# Design review: a minibinder for a Sphingomonadaceae lipoprotein

A phenylalanine on a glycine-rich loop marks this site on the target, a membrane lipoprotein lipid attachment site-containing protein from Sphingomonadaceae. The starting binder has 75 residues, with two helices that meet the phenylalanine and nearby loops, and an N-terminal tail that reaches a patch of tyrosines and tryptophan.

Target sequence: MRIILIFVAMLALSGCSGQETVSIPLDRSGGFRDGYLVQVNRGGTVKWNGQKLDDAEFKTYVRQYAALPEGAGRLWVEFEPQAPSDRALFVRKQIVESGLCQQQRCVEGEWGAKRPVVN

Starting binder: NPLPSMSPPSEDELLRRYRRAMRIYRRRRRRLRRRAARGSAGSAAALARAEARLERARQRIFREFGDPLRRLRAQ

In silico complex, binder last:
Amino acid sequence: MRIILIFVAMLALSGCSGQETVSIPLDRSGGFRDGYLVQVNRGGTVKWNGQKLDDAEFKTYVRQYAALPEGAGRLWVEFEPQAPSDRALFVRKQIVESGLCQQQRCVEGEWGAKRPVVN
Amino acid sequence: NPLPSMSPPSEDELLRRYRRAMRIYRRRRRRLRRRAARGSAGSAAALARAEARLERARQRIFREFGDPLRRLRAQ
Repeated sequence: MRIILIFVAMLALSGCSGQETVSIPLDRSGGFRDGYLVQVNRGGTVKWNGQKLDDAEFKTYVRQYAALPEGAGRLWVEFEPQAPSDRALFVRKQIVESGLCQQQRCVEGEWGAKRPVVN
Repeated sequence: NPLPSMSPPSEDELLRRYRRAMRIYRRRRRRLRRRAARGSAGSAAALARAEARLERARQRIFREFGDPLRRLRAQ
């Protein structure tokens, strides 16, 4: 009886951690953008180097970018203030799940930052 | 319209990216040095942070373009 109550309590605590957080390292160097840019506006629209993509297209592009060898540059992502949190989560998850961040090729920038582009 | 495909950068493309990134870095370095010489760089802590950012940018250039270029040429 006490063992069953402990298991129920542990399951309830697991349920309370249902909010998922995903983070992408912020740029700490400043200066230039060394790769492609993903922007998510306050309407939840995703743009890839200024081109609007639907979710299936975005997933394909992220996977293709992650498959490129070293020298292709990082994937930059910027979120407009007040971008929908579910859209920001979706975009960050796709970037992390692609393996880009394990490759140290993901980076988050400030919305609208003006950076010279080298790619 | 079909989605454009992505390809690995060529040796020439890596060299162009490296040279462009280094030009941007040298411009930033020159500007920071001028500000420091005029006494308009802010506090000593602010100057140290700016110098650290500049050094991280230089290291990033080698990581992203310099080292891959050298490895490609070694093949």

All structures and binding effects here are model predictions, and experiments might show something different. Each trial mutates the incumbent, the best design so far, and is compared with it.

## Trial 1: R56I and E64Q

Introducing R56I and E64Q into the binder's second helix raises its predicted affinity. Binder E64 sat near target D34, acid against acid; glutamine hydrogen-bonds to D34 and still rests against target R74. I56 gives up the arginine's hydrogen bond to the backbone of target R28, and packs against that residue and S29. Relief of charge repulsion is a plausible cause, though neither mutation is tested alone. Both carry forward.

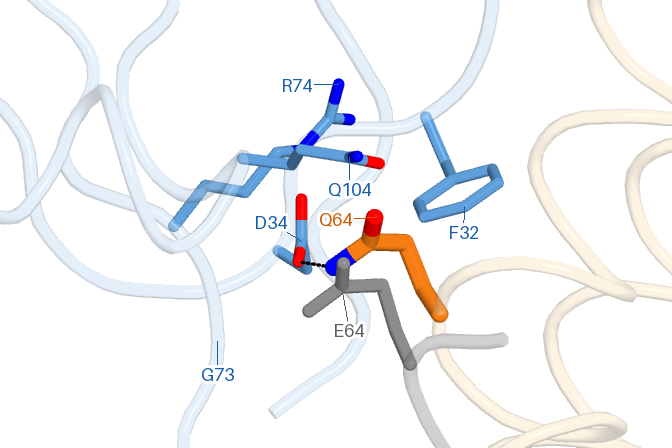
E64Q near target D34, R74 and Q104, with the old side chain in gray, the new one in orange and target residues in blue. Here and below, any dashes link polar atoms that lie close in one sampled model; the description keeps to bonds found in a majority of the models.

## Trial 2: L3F and A21E

If L3F and A21E are made, the binder is predicted to bind far worse, with no reliable placement on the target. In the incumbent, tail residue L3 touches target Y36, W48 and Q64, while A21 in the first helix sits against target F32 and V118. A carboxylate probably suits that nonpolar spot poorly, but the bulkier F3 may also contribute.

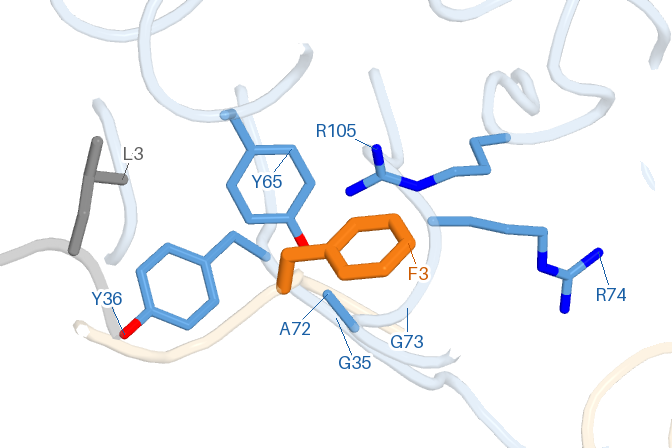
L3F laid onto the earlier design's pose, near target Y36, Y65 and R74.

## Trial 3: R20K and R71S

Engineered into the incumbent, R20K and R71S greatly loosen predicted binding, and the complex becomes uncertain. Binder R20 hydrogen-bonds to the backbone of target V117 and lies against V118; binder R71, in the second helix, forms a salt bridge with target E70. Lysine keeps the charge without arginine's reach, and serine has neither. Either loss could matter.

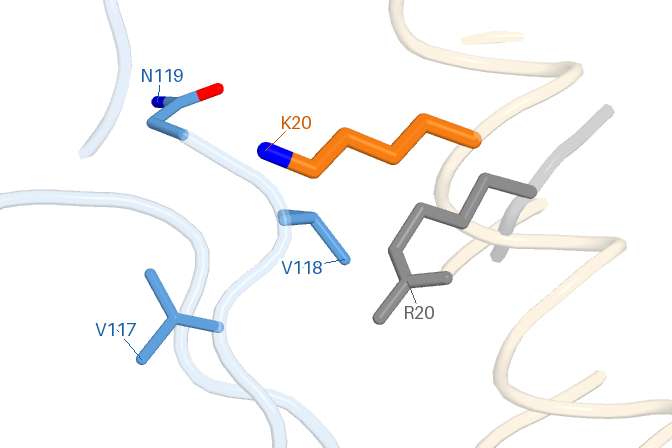
R20K beside target V117, V118 and N119.

## Trial 4: R28Y and P68R

Predicted binding, given R28Y and P68R, drops steeply, and no dependable arrangement emerges. The incumbent's R28, in the first helix, donates a hydrogen bond to the backbone of target S29 and touches G30. Its P68 rests on target E70. Arginine beside that glutamate looks attractive, but replacing proline may alter the local backbone, and the effects cannot be separated here.

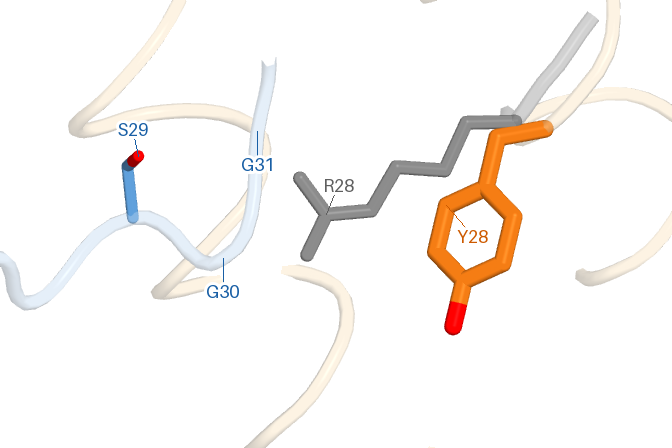
R28Y laid onto the earlier design's pose, beside target S29, G30 and G31.

## Trial 5: R28H

With R28H, the binder is expected to bind about as before. Histidine loses the hydrogen bond to target S29 and touches G31 in place of G30, while the tail trades some contacts for others. That bond appears dispensable, which casts some suspicion on P68R in trial 4, although tyrosine is larger than histidine. The incumbent stays.

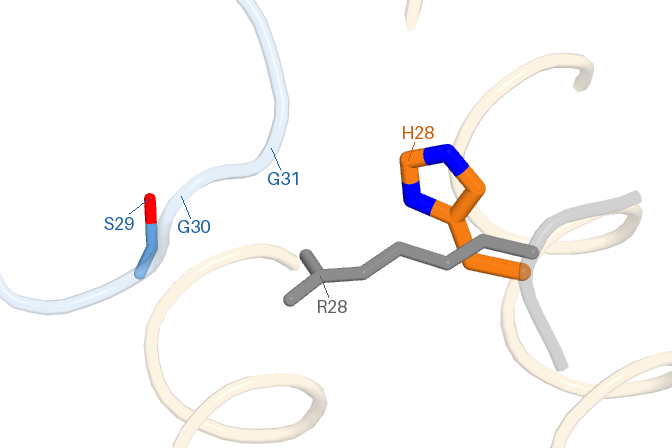
R28H beside target S29, G30 and G31.

## Trial 6: R17L and R53S

R17L with R53S likely makes a much looser binder, one the model cannot place with confidence. Binder R17, in the first helix, hydrogen-bonds to the backbone of target G71 and lies along V118 and N119. Binder R53, in the second, only grazes target R28, S29 and G30. Leucine's side chain cannot hydrogen-bond, making R17L the likelier cause, though it is not isolated.

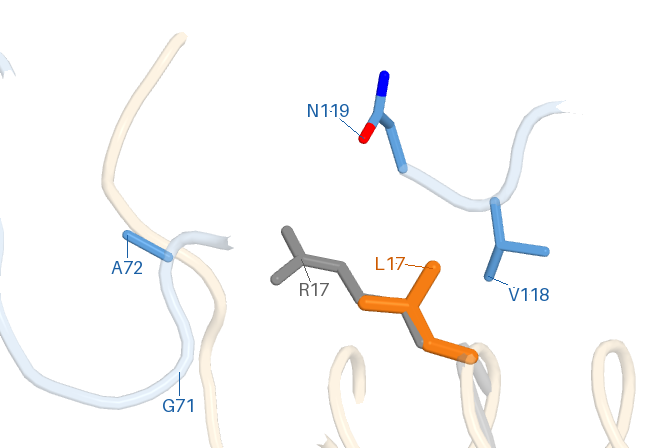
R17L laid onto the earlier design's pose, among target G71, A72, V118 and N119.

## Trial 7: F65W

Introducing F65W lowers the binder's predicted affinity. The phenylalanine, in the second helix, packs against target F32 and V118. Tryptophan keeps those partners and reaches D34, but neighboring binder Q64 loses its hydrogen bond to D34 and its contact with target R74. The larger ring seems to gain surface at its neighbor's expense.

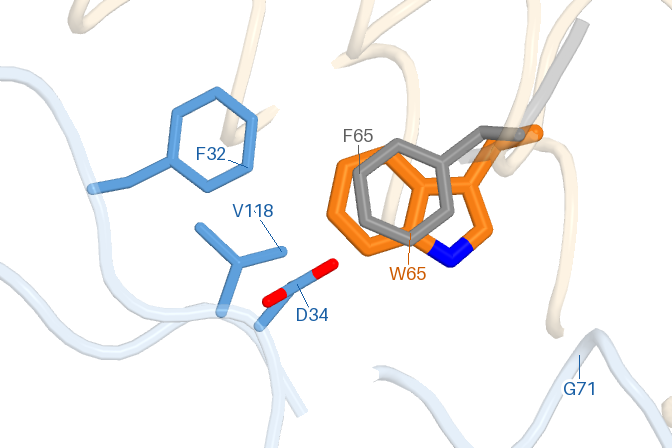
F65W among target F32, D34, G71 and V118.

## Trial 8: I61E and Q64F

If I61E and Q64F are made, the model expects far worse binding and finds no convincing complex. Binder I61 is a nonpolar partner for target F32, and binder Q64 a polar one for target D34. The mutations reverse this match, offering a charge to the ring and a ring to the charge, so either could be harmful.

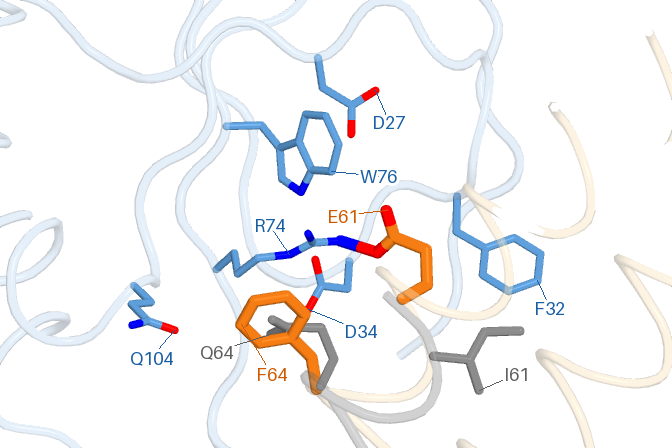
Q64F and I61E near target F32, D34, R74 and Q104.

## Trial 9: P2W and R71E

Engineered into the incumbent, P2W and R71E sharply weaken predicted binding, leaving the binder's position unresolved. Tail residue P2 hydrogen-bonds to target Y36 through its backbone, which tryptophan could in principle also do. R71E turns the salt bridge with target E70 into a meeting of like charges, the more obvious liability of the pair.

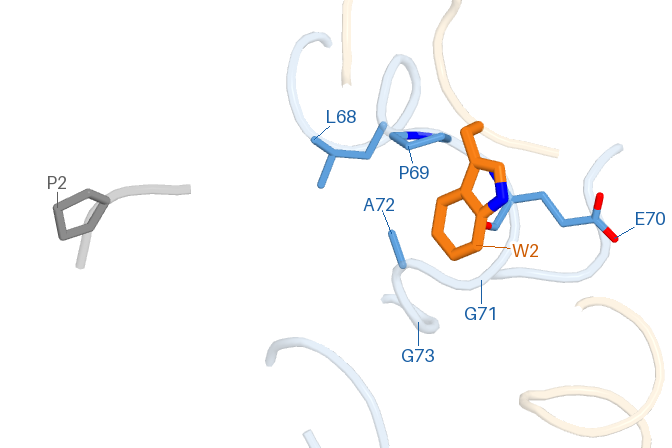
P2W laid onto the earlier design's pose, near target L68, P69, E70 and G71.

## Trial 10: L14R and I56R

Computed binding, given L14R and I56R, falls a long way, with no trustworthy structure for the complex. Binder L14, in the first helix, only brushes target G71, while I56 lies against target R28 and S29. The starting design docked with R56, so L14R is the stronger suspect. Leucine's slight target contact does not explain the loss; it may support the binder's own fold.

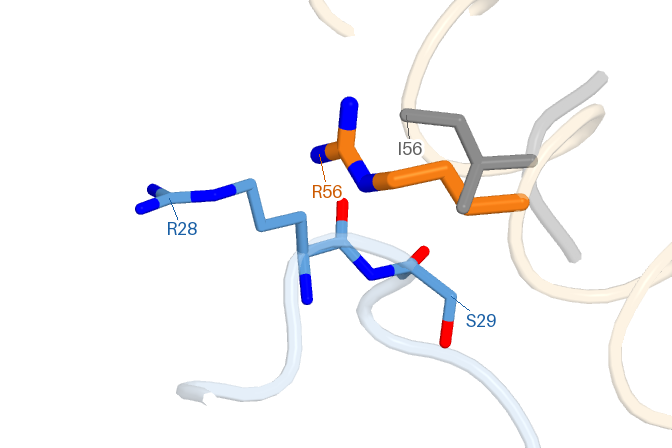
I56R laid onto the earlier design's pose, beside target R28 and S29.

## Trial 11: A57T and Q64W

With A57T and Q64W, the binder may well bind less avidly, according to the model. In the second helix, T57 packs on target F32, which alanine only skimmed. W64 spreads across target D34, E70, G73, R74, Q104 and R105, but lacks glutamine's hydrogen bond to D34. A large ring may be a poor trade in such charged surroundings, although T57 and shifted tail contacts could share the blame.

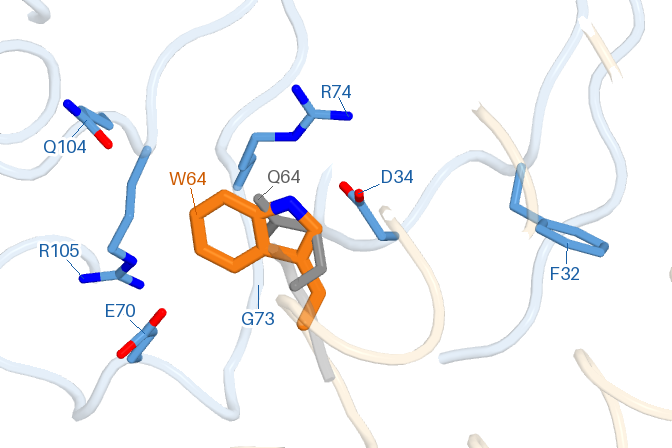
Q64W among target D34, E70, R74, Q104 and R105.

## Trial 12: R71Y

R71Y likely makes the binder far looser than the incumbent, and the model no longer settles on a binding mode. Tyrosine cannot reproduce the salt bridge to target E70. This mutation stands alone, so it shows that replacing binder R71 can suffice for a collapse like those in trials 3 and 9.

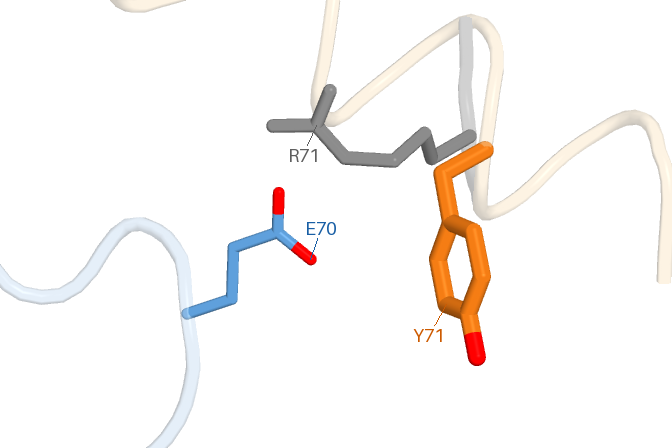
R71Y laid onto the earlier design's pose, beside target E70.

## Trial 13: R53M

Introducing R53M reduces predicted affinity. Methionine packs against target R28 and S29, where arginine made only glancing contact, but binder I56 loses its contact with target R28. The new packing may merely displace the old; the contacts offer no firmer explanation.

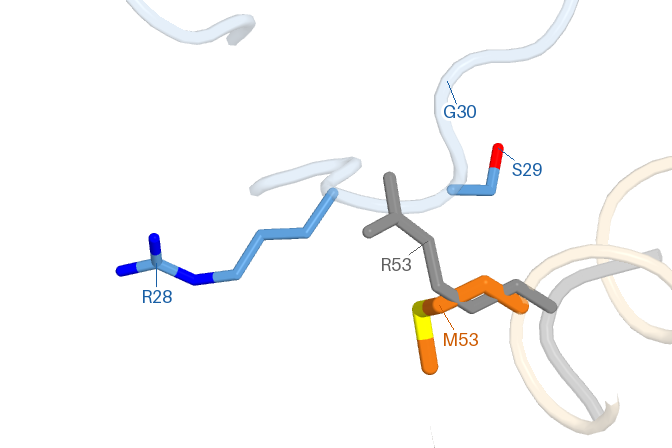
R53M beside target R28, S29 and G30.

## Trial 14: R60N

If R60N is made, the binder is predicted to bind better. Binder R60, in the second helix, lay against target F32 and R74, putting positive charges close together. The short, neutral asparagine only grazes these residues and S29, so removing repulsion probably outweighs the lost packing. Binder P9, L14 and R63 also gain contacts with target A72, G71 and Q104, respectively, while the tip of the tail loses some. R60N carries forward.

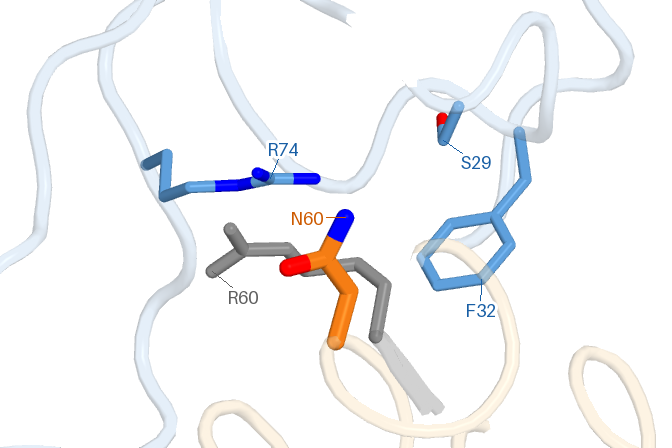
R60N near target S29, F32 and R74.

## Trial 15: R53K and R71V

Engineered into the incumbent, R53K and R71V loosen predicted binding severely. Binder R53 now packs on target R28 and S29, and lysine retains only S29. V71 makes no lasting target contact, so the salt bridge to E70 is gone. That loss fits the earlier results at binder position 71, though R53K may add to the damage.

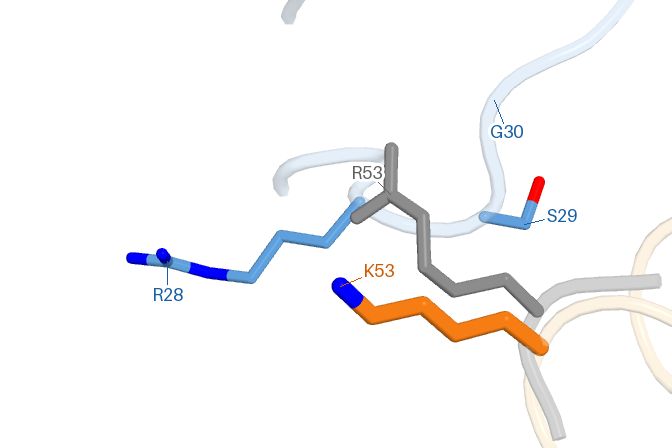
R53K beside target R28, S29 and G30.

## Trial 16: S7R and S40T

Predicted binding, given S7R and S40T, rises. Binder position 7, in the tail, scarcely meets target L68 before or after, and position 40, in the loop between the helices, has no steady contact either way. The tail rearranges: binder N1 hydrogen-bonds to the backbone of target V117, P4 meets target G35, and L3 leaves target Y36 and W48 for N49. The mutated residues' own contacts do not explain the gain, which may be indirect. Both mutations carry forward.

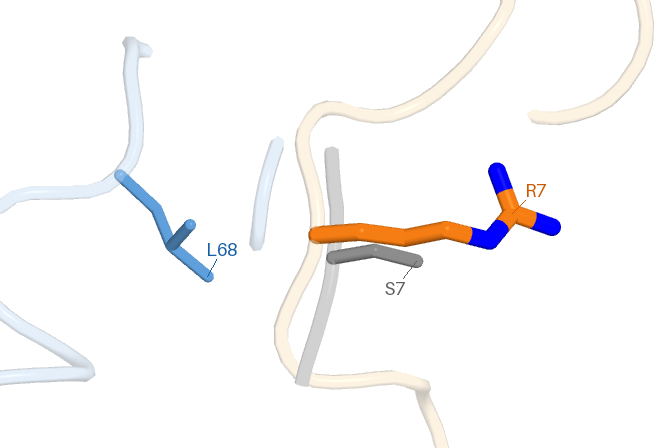
S7R near target L68.

## Trial 17: P2W

With P2W, the model expects the binder to bind much as it did. Proline lightly touched target N119, and tryptophan just as lightly touches target Q51 and Y61. Binder N1 and R17 lose hydrogen bonds to the backbones of target V117 and N119, at no evident cost. This tolerance points to R71E as the problem in trial 9, although the incumbent has changed since then. P2W is not kept.

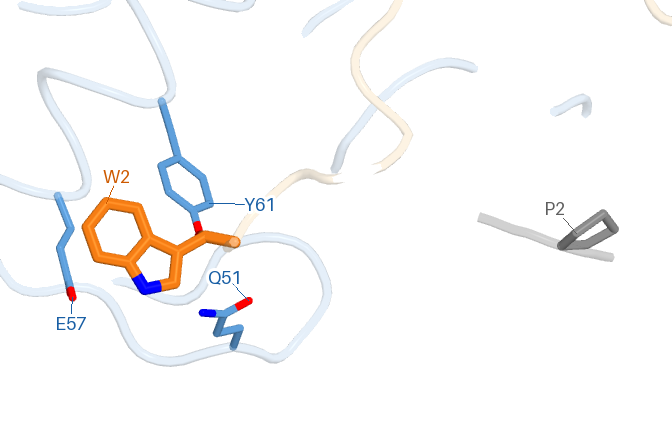
P2W near target Q51, E57 and Y61, with the old binder laid onto the new pose.

## Trial 18: R17H and I61M

R17H with I61M likely makes a far weaker binder, without a credible docked structure. Binder R17 links the backbones of target G71 and N119 through hydrogen bonds, a span histidine is probably too short to cover. Methionine stays nonpolar, but may fit target F32 less well than the branched I61. Neither mutation is isolated.

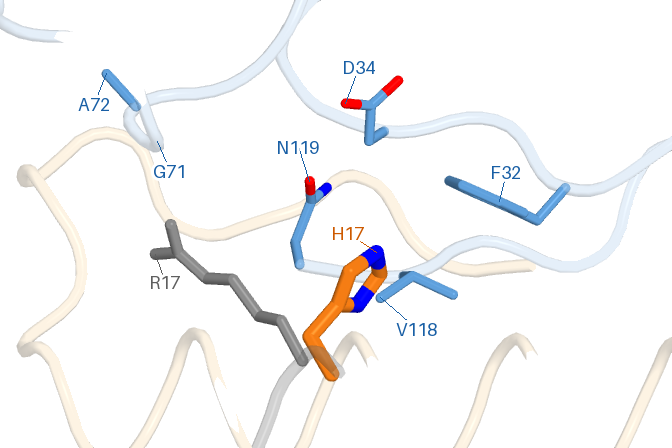
R17H laid onto the earlier design's pose, among target F32, G71, V118 and N119.

## The final design

The best design comes from trial 16 and carries S7R, S40T, R56I, R60N and E64Q. It is predicted to bind far better than the start, with a confidently modelled interface. Here binder N60 packs on target F32, and binder Q64 hydrogen-bonds to the backbone of target Q104 rather than to D34.

Final binder: NPLPSMRPPSEDELLRRYRRAMRIYRRRRRRLRRRAARGTAGSAAALARAEARLEIARQNIFRQFGDPLRRLRAQ

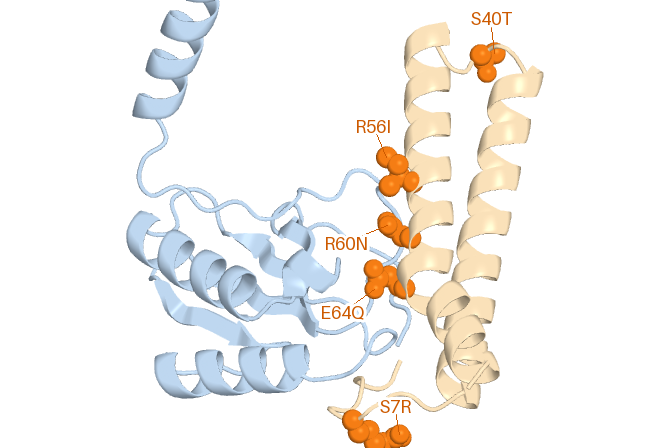
The final complex, with the target in pale blue, the binder in pale orange and side chains that differ from the start as orange spheres.

## What this target wants

The predictions favor a nonpolar surround for target F32 and V118, supplied by binder A21, I61 and F65. They favor arginine at binder position 71, paired with target E70: every variant that replaces it fares far worse. Binder R17 and R20, which hydrogen-bond to the target's backbone, also look worth keeping, as do L14 and P68, though these are only mutated in pairs.

Near target D34 and R74, the models prefer neutral, polar side chains such as binder N60 and Q64. Beside target R28 and S29, binder R53 and I56 serve well. Binder positions 2 and 28 tolerate tryptophan and histidine, respectively, and the tail's contacts shift readily, with M6 finishing against target Y36, W48 and Y65.

The predictions argue against like charges facing target D34, E70 or R74, acids against target F32, and larger rings at binder positions 64 and 65. At this site, matching charge and polarity appears to count for more than adding contact surface.